Mutational analysis of a nanobody designed against coenzyme PQQ synthesis protein D

The starting design is a 115-residue nanobody with no well-defined position on its target, coenzyme PQQ synthesis protein D from Desulfovibrionaceae. All structures and binding outcomes here are computed predictions, and none comes from an experiment.

Target sequence: MKLFKKKTKIAAPADRHAALAFVPVIPEGIRQSHETGGCVRLHYAAAPGRLAALVRGAAPVPRTLELDELGTAVWMLIDGRRPVSGIAQALAQRYKLHQSEAELSVSAFLRQLGRRGLIVLREP

Starting nanobody: QVQLQESGGGLVQAGGSLRLSCAASGSIDDVDFLTWYRQAPGKQREWVATMLLEDVISYASSVEGRFTLSRDNAKNTVYLQMNSLKPEDTAVYYCNLRIFGQNYWGQGTQVTVSS

A model of the two together, with the target as the first chain:
């Protein structure tokens, strides 16, 4: 019963519209490069897991994340000023997507980045 | 179908400036990513700068503040203005355009910065 509620839950339409007004921001300490073909690779430090944090001297763990073409476009559109809805609009126009499809995809992607500490959402 | 030709490289003393050009054989209006890379002898290709959507630009930290990426759609040309050049900027510079998953490359232009 619990498995179907964890990964597909979508906020009510009004809550979704409110979240679309938030502005994603990239924290300090994240480096990026563009691999052959233009896709972004991110380099960052992750907090150690809870068990590793109990060990004296546990340090942040280096991580990399490779983005695909659409993920790269989303990442580059994160400027600390543009709301989630604006990112979705730019993608919808460029890649000929329906606005609602772009909004769902961008929101899901940003949630994944937020879980990794790669972005935070700020109220406008 | 799109062909790219870089130019503007050469030998320059440290502290000098160069402007690289990348001329395309067709329209660049629909380019998804417009990127400069560089490769020094014996080193891996290094990302320099990327433009998305004509006004969204990222620079590698090693060049930020010194290099400026721009484009002129009427001339189907991309520019990389390189100021305050250092010996470590010595490399072959490559222009890359990405259109709907397809990459187009130029042959490169050599930049050599002497001490």
């Amino acid at each position: 019963m619990k498995l179907f509620k964890k990964k597909t839950k979508i906020a009510a339409p009004a809550d979704r519209h409110a979240a679309l007004a938030f502005v994603p921001v990239i924290p300090e300490g994240i480096r990026q490069s563009h691999e052959t073909g233009g896709c972004v690779r991110l380099h960052y430090a992750a907090a150690p897991g809870r068990l590793a944090a109990l060990v004296r001297g546990a340090a942040p763990v280096p991580r990399t994340l490779e983005l695909d073409e659409l993920g790269t476009a989303v990442w580059m559109l994160i400027d600390g000023r543009r709301p989630v809805s604006g990112i979705a609009q730019a993608l919808a126009q460029r890649y000929k997507l329906h606005q609602s499809e772009a909004e769902l995809s961008v929101s899901a992607f940003l949630r994944q980045l937020g879980r990794r500490g790669l972005i935070v959402l700020r109220e406008p | 179908q799109v062909q790219l030709q870089e130019s503007g490289g050469g030998l320059v003393q440290a502290g000098g400036s160069l402007r690289l050009s990348c001329a395309a054989s067709g329209s660049i209006d629909d380019v998804d990513f417009l990127t400069w890379y560089r490769q020094a002898p014996g080193k891996q290709r290094e990302w320099v700068a990327t433009m998305l959507l004509e006004d969204v630009i990222s620079y590698a930290s090693s060049v930020e503040g010194r290099f400026t990426l721009s484009r002129d759609n009427a001339k189907n040309t991309v520019y990389l203005q390189m100021n305050s050049l250092k010996p470590e900027d010595t490399a072959v510079y490559y222009c890359n355009l990405r259109i709907f998953g397809q990459n187009y490359w130029g042959q490169g232009t050599q930049v050599t910065v002497s001490s």

Residues are numbered sequentially along each chain, not by an antibody scheme, and belong to the nanobody unless labelled as the target's. Each mutant is built on the incumbent, the best design so far, and compared with it.

Mutant 1. Asp30Leu with Asp32Phe is predicted to impair binding. Both mutations replace acidic CDR1 side chains with hydrophobic ones. Neither the mutant nor its parent settles into a reliable pose, so no contact can explain the difference. The starting design remains the incumbent.

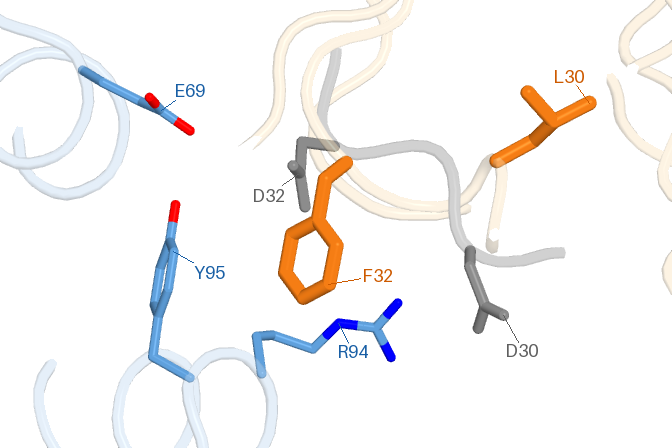
Asp32Phe and Asp30Leu with target Glu69, Arg94 and Tyr95; in the close-ups, old side chains are gray, new ones orange and target residues blue. Only one of the repeated predictions is pictured each time, with dashes for its possible hydrogen bonds; the text follows the consensus of the predictions, so the two can differ.

Mutant 2. With Ser58Gln and Arg98His, the modelled interaction gets much stronger, and a defined complex appears. In CDR2, Gln58 hydrogen-bonds to target Gln32 and His34 on a strand and rests against Met76 on a target helix. In CDR3, His98 lies against target Gly37 and Glu69 and hydrogen-bonds to the latter. Glutamine's longer reach and histidine's compact polar ring plausibly suit these sites, though their contributions cannot be separated. This mutant becomes the incumbent.

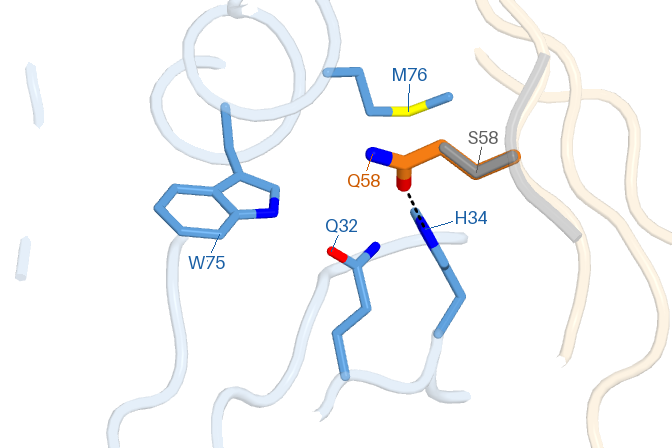
Ser58Gln with target Gln32, His34, Trp75 and Met76.

Mutant 3. Asp30Leu with Phe33Leu is strongly disfavored by the calculation, and the defined pose is lost. In the incumbent, Asp30 only grazes target Arg94, whereas Phe33 in CDR1 nestles against target Gly38, Glu69, Thr72 and Met76. Losing that broad aromatic surface is the likelier cause, although Leu30 may contribute. Neither mutation is kept.

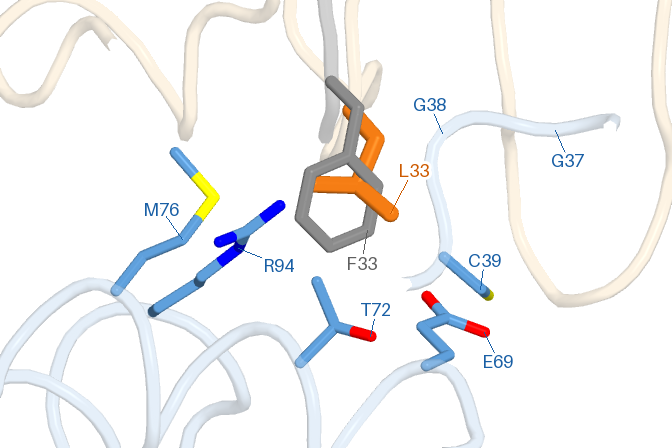
Phe33Leu with target Gly38, Glu69, Thr72 and Met76.

Mutant 4. Met51Tyr with Gln58Thr underperforms badly in silico. The nanobody can no longer be placed reliably. Met51 in CDR2 has only marginal contact with target Met76, while Gln58 links target Gln32, His34 and Met76. Short, branched threonine probably cannot span those partners, and a bulky tyrosine may also disturb the loop. The incumbent stands.

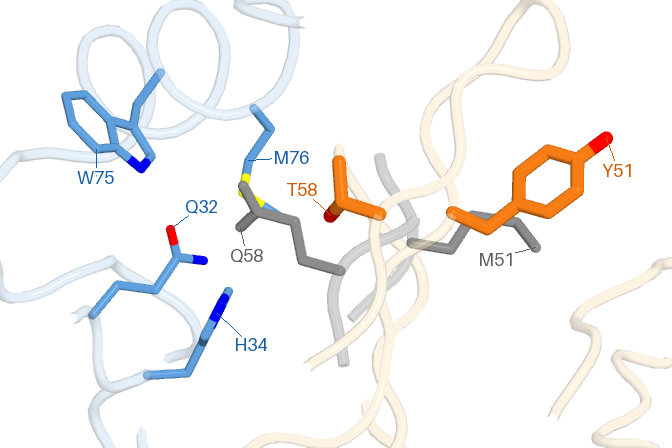
Gln58Thr and Met51Tyr with target Gln32, His34, Trp75 and Met76.

Mutant 5. For Thr50Ser with Phe100Leu, predicted binding is sharply reduced, and no dependable pose remains. Serine lacks the methyl group of Thr50, a CDR2 residue that sits against target His34 and Met76. Phe100 makes no persistent target contact, so any effect there may act through the shape of CDR3. This pair cannot show which mutation matters, and both are dropped.

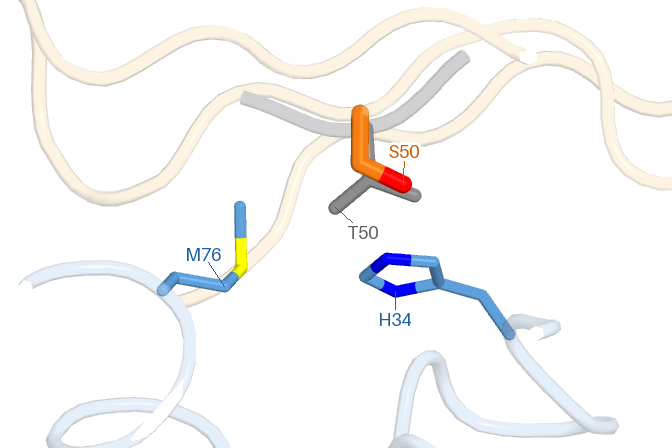
Thr50Ser with target His34 and Met76.

Mutant 6. Val31Ala with Gln58Asn gives a weaker modelled interaction. Ala31 in CDR1 preserves the backbone hydrogen bond that Val31 makes with target Arg94. Asn58 still bonds to target His34 and touches Met76, but loses the bond to target Gln32. An amide one methylene shorter seems unable to reach both strand residues. The incumbent is retained.

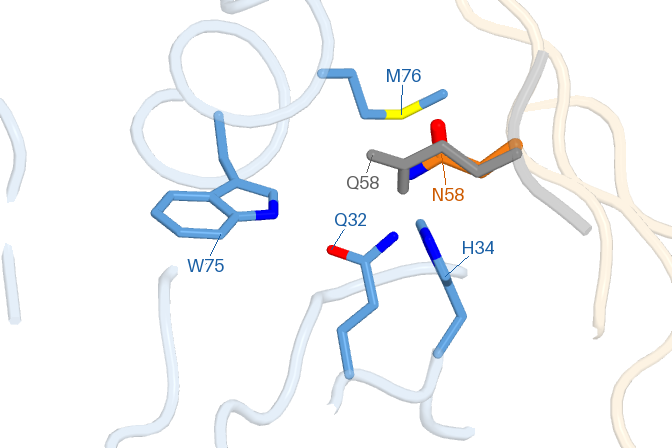
Gln58Asn with target Gln32, His34, Trp75 and Met76.

Mutant 7. Val31Pro with Phe33Tyr is disfavored by the calculation. Pro31 loses the backbone bond to target Arg94 and now only brushes it. Tyr33 stays against target Glu69, Thr72 and Met76 and bonds to the backbone of target Glu69 and Ala73, but gives up target Gly38. Thr50 also gains a bond to target His34. The added bonds may not repay the cost of burying a hydroxyl or constraining CDR1 with proline. Neither mutation is carried forward.

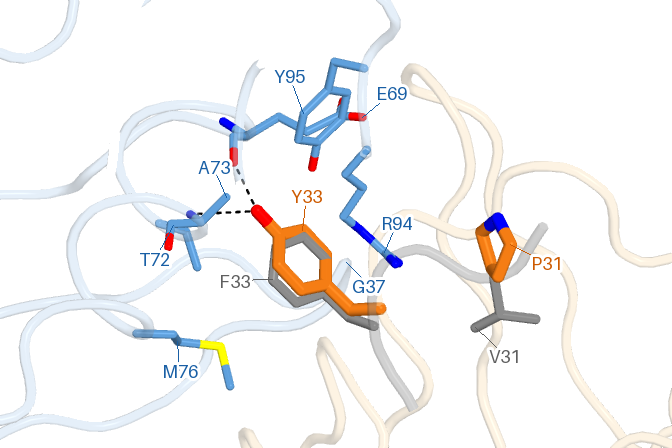
Phe33Tyr and Val31Pro with target Glu69, Thr72, Ala73, Met76 and Arg94.

Mutant 8. His98Thr with Asn103Gln is predicted to impair binding. Thr98 bonds to the backbone of target Gly37 but lacks histidine's close fit against Gly37 and Glu69 and its bond to Glu69. Gln103, also in CDR3, keeps the asparagine's bond to the target Gly37 backbone and adds contact with target Thr36 and Gly37. Asp32 gains a salt bridge with target Arg94. Loss of the histidine ring may outweigh these gains, and the incumbent stays.

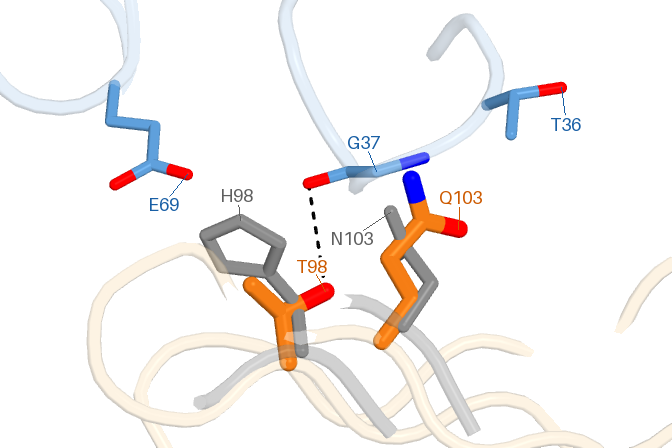
His98Thr and Asn103Gln with target Thr36, Gly37 and Glu69.

Mutant 9. With Leu52Gln and Gly101Leu, predicted binding falls steeply, and the pose becomes uncertain. Leu52 in CDR2 covers a hydrophobic helical patch formed by target Ala73, Met76 and Leu77, which should suit a polar amide poorly. Gly101 in CDR3 just skims target Glu69, and leucine there could crowd the interface or restrict the loop. Both mutations are discarded.

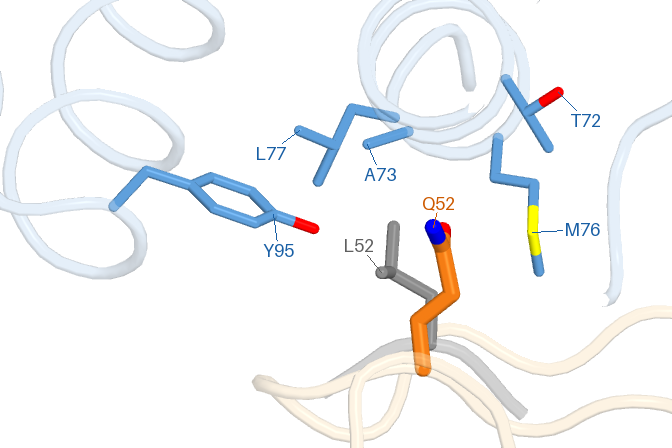
Leu52Gln, overlaid on the incumbent's pose, with target Ala73, Met76 and Leu77.

Mutant 10. Ile57Val with Phe100Lys outperforms the incumbent by a wide margin in silico. Val57 in CDR2 makes faint contact with target Met76, where isoleucine has no lasting partner, and Lys100 is as detached from the target as the phenylalanine. Elsewhere, the Asp32 backbone gains a hydrogen bond to target Arg94, and Leu52 comes to lie against that arginine. The loops may seat better, but the mutated residues' own contacts do not explain so large a gain. This mutant is the new incumbent.

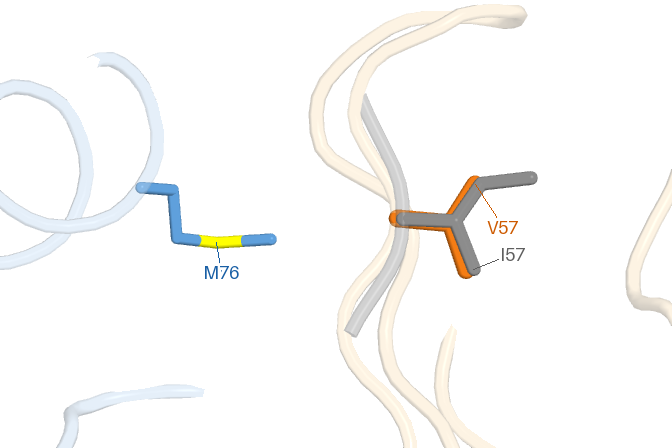
Ile57Val with target Met76.

Mutant 11. Thr50Ser with Leu53Gln leaves predicted binding essentially unchanged. Ser50 stays against target His34 and adds a hydrogen bond to it, but leaves target Met76. In CDR2, Leu53 lightly touches target Leu77 and Arg94, and Gln53 only the arginine. Val31 loses its backbone bond to target Arg94. Serine is tolerated here, which suggests that Phe100Leu contributed to the result of mutant 5, although the backgrounds differ. The incumbent is kept.

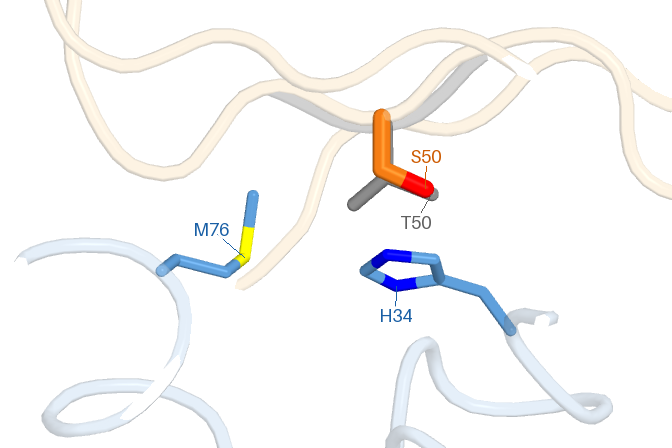
Thr50Ser with target His34 and Met76.

Mutant 12. Thr50Asn with Leu53Asp is predicted to impair binding severely. Asn50 retains contact with target His34 and Met76 and bonds to the histidine, while Asp53, like Gln53, only grazes target Arg94. Framework Arg45 loses its hydrogen bond to target Thr36. The larger residue at 50 may shift the nanobody, but these modest changes do not account for the size of the drop. Neither mutation is adopted.

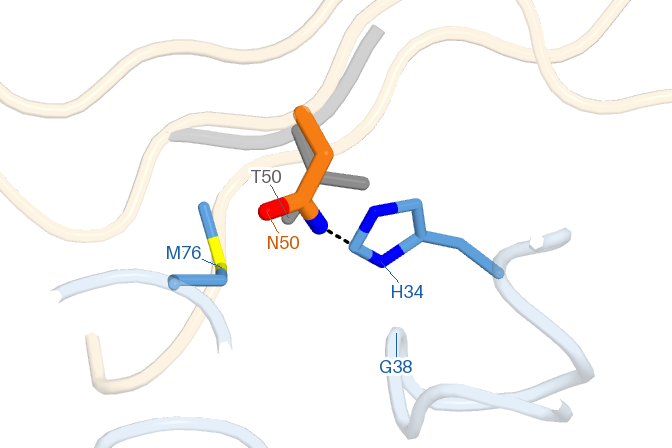
Thr50Asn with target His34, Gly38 and Met76.

Mutant 13. For Asp32Lys with Leu53Arg, predicted binding is improved. Asp32 presses against target Glu69, bringing negative charges together; Lys32 removes that pairing and keeps the backbone bond to target Arg94. Arg53 trades leucine's slight contacts for a position near the like-charged target Arg82, and Val31 loses its backbone bond to target Arg94. Relief of repulsion at position 32 is the more plausible benefit, though it is not isolated. This mutant takes over as incumbent.

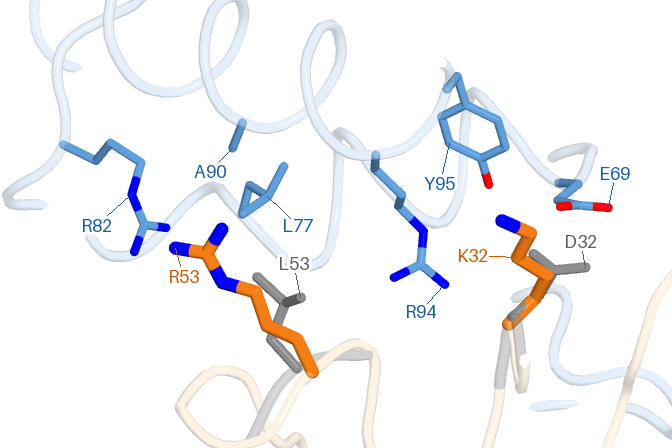
Asp32Lys and Leu53Arg with target Glu69, Leu77, Arg82 and Arg94.

Mutant 14. With Thr50Lys and Leu52Ile, the modelled interaction gets far weaker, and the nanobody has no settled position. A long, charged lysine probably fits poorly where Thr50 meets target His34 and Met76. Leu52 lies against target Ala73, Met76, Leu77 and Arg94 and bonds to that arginine through its backbone. Isoleucine is similarly hydrophobic but branches nearer the backbone, which could spoil this fit. The incumbent stands.

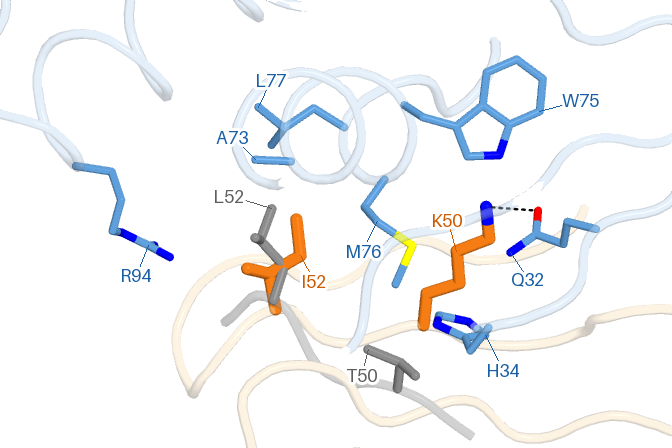
Leu52Ile and Thr50Lys with target His34, Ala73, Met76, Leu77 and Arg94.

Mutant 15. Val31Ile with Phe33Val markedly underperforms in silico. Ile31 touches target Arg94 as lightly as valine does. Val33, however, abandons the phenylalanine's contacts with target Glu69, Thr72 and Met76 and only brushes target Gly38 and Arg94. As in mutant 3, an aliphatic side chain appears too small to replace the ring. Both mutations are dropped.

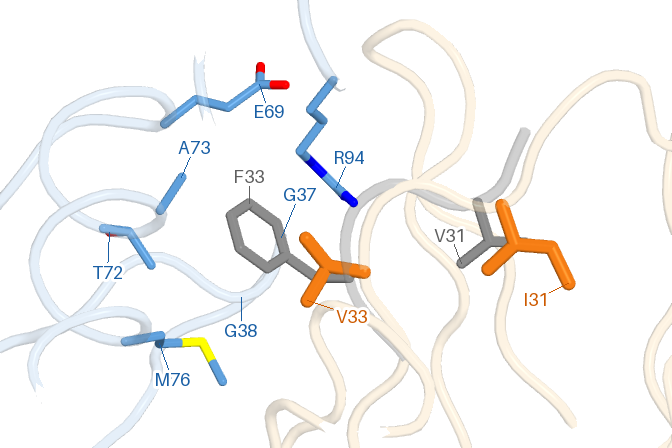
Phe33Val and Val31Ile with target Gly38, Glu69, Thr72, Met76 and Arg94.

Mutant 16. Leu52Tyr with Gln58Tyr is heavily disfavored by the calculation, which finds no reliable pose. Both original residues adjoin target Met76, with Leu52 on the hydrophobic patch and Gln58 bonded to target Gln32 and His34. Large rings may overfill these sites, and tyrosine cannot reproduce the amide's bonding geometry. The incumbent is retained.

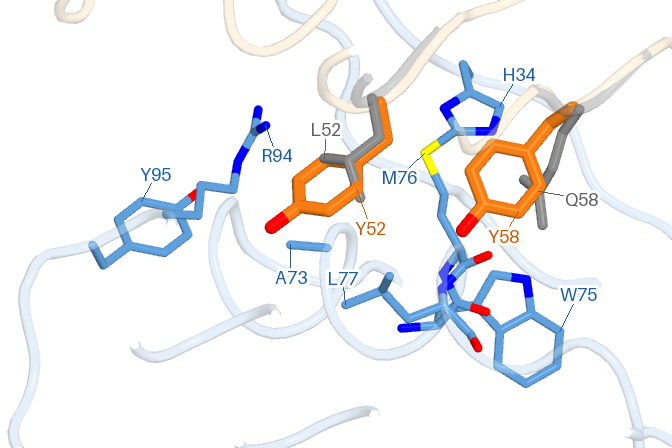
Leu52Tyr and Gln58Tyr, overlaid on the incumbent's pose, with target His34, Ala73, Met76 and Leu77.

Mutant 17. For Lys32Asp with Gln58Ser, both reversions to starting residues, predicted binding is greatly reduced. Asp32 again lies near the like-charged target Glu69, and Ser58 bonds to target Gln32 but loses His34 and Met76. Phe33 also leaves target Met76, and framework Tyr37 loses its bonds to the backbone of target His34 and Thr36. Asp32 and Glu54 gain salt bridges with target Arg94, and His98 bonds to the target Gly37 backbone, but these apparently cannot offset the looser fit. Neither reversion is kept.

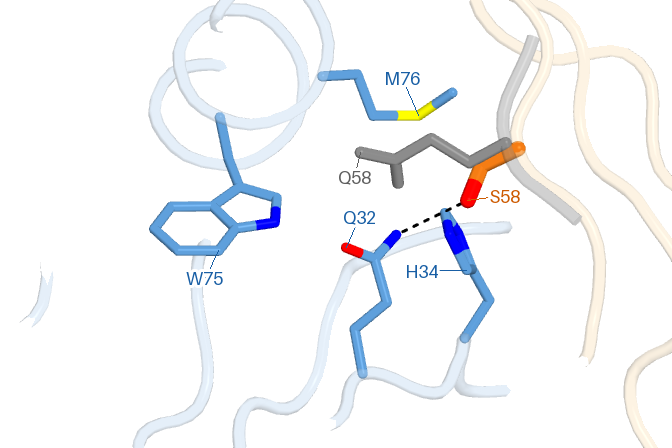
Gln58Ser with target Gln32, His34, Trp75 and Met76.

The best design overall is mutant 13, which carries Asp32Lys, Leu53Arg, Ile57Val, Ser58Gln, Arg98His and Phe100Lys. It has a confidently modelled interface and is predicted to bind far better than the starting design.

Final nanobody: QVQLQESGGGLVQAGGSLRLSCAASGSIDDVKFLTWYRQAPGKQREWVATMLREDVVQYASSVEGRFTLSRDNAKNTVYLQMNSLKPEDTAVYYCNLHIKGQNYWGQGTQVTVSS

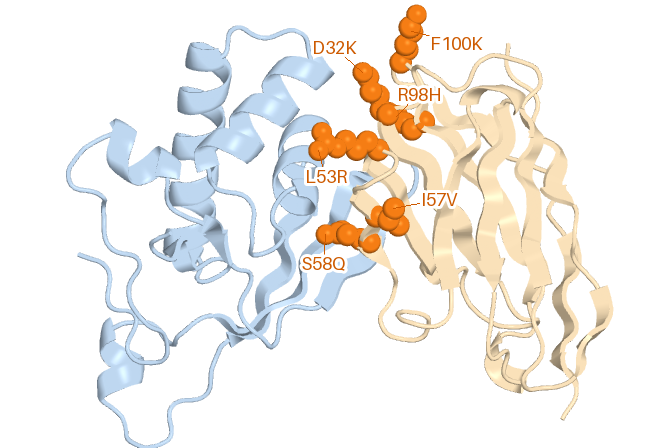
The final complex, with the target pale blue, the nanobody pale orange and side chains that differ from the start as orange spheres.

The predictions favor a binder that covers the helical surface around target Met76 while hydrogen-bonding to the neighbouring strand and loop. Because every mutant carries two mutations, preferences at single positions remain inferences. On the helical side, the calculations favor phenylalanine at 33 and leucine at 52, with small Thr50 and Val56 also against target Met76. Glutamine at 58 appears to have the length and chemistry to join target Gln32, His34 and Met76. His98 and Asn103 meet target Gly37, and the backbones of residues 32 and 52 bond to target Arg94.

The framework, which no mutant alters, completes the modelled interface. Tyr37 bonds to the backbone of target His34, Glu35 and Thr36, Trp47 lies along target Gln32 to His34, and Arg45 and Trp105 engage target Thr36. Val57 and Lys100 are favored as a pair despite making little direct contact.

The predictions disfavor mutants with smaller or hydroxylated side chains at 33, polar, β-branched or aromatic ones at 52, shorter or aromatic ones at 58, and residues larger than threonine at 50. They also favor lysine over aspartate at 32, near target Glu69. Extra hydrogen bonds or salt bridges to the target do not improve predicted binding in mutants that give up part of this close fit.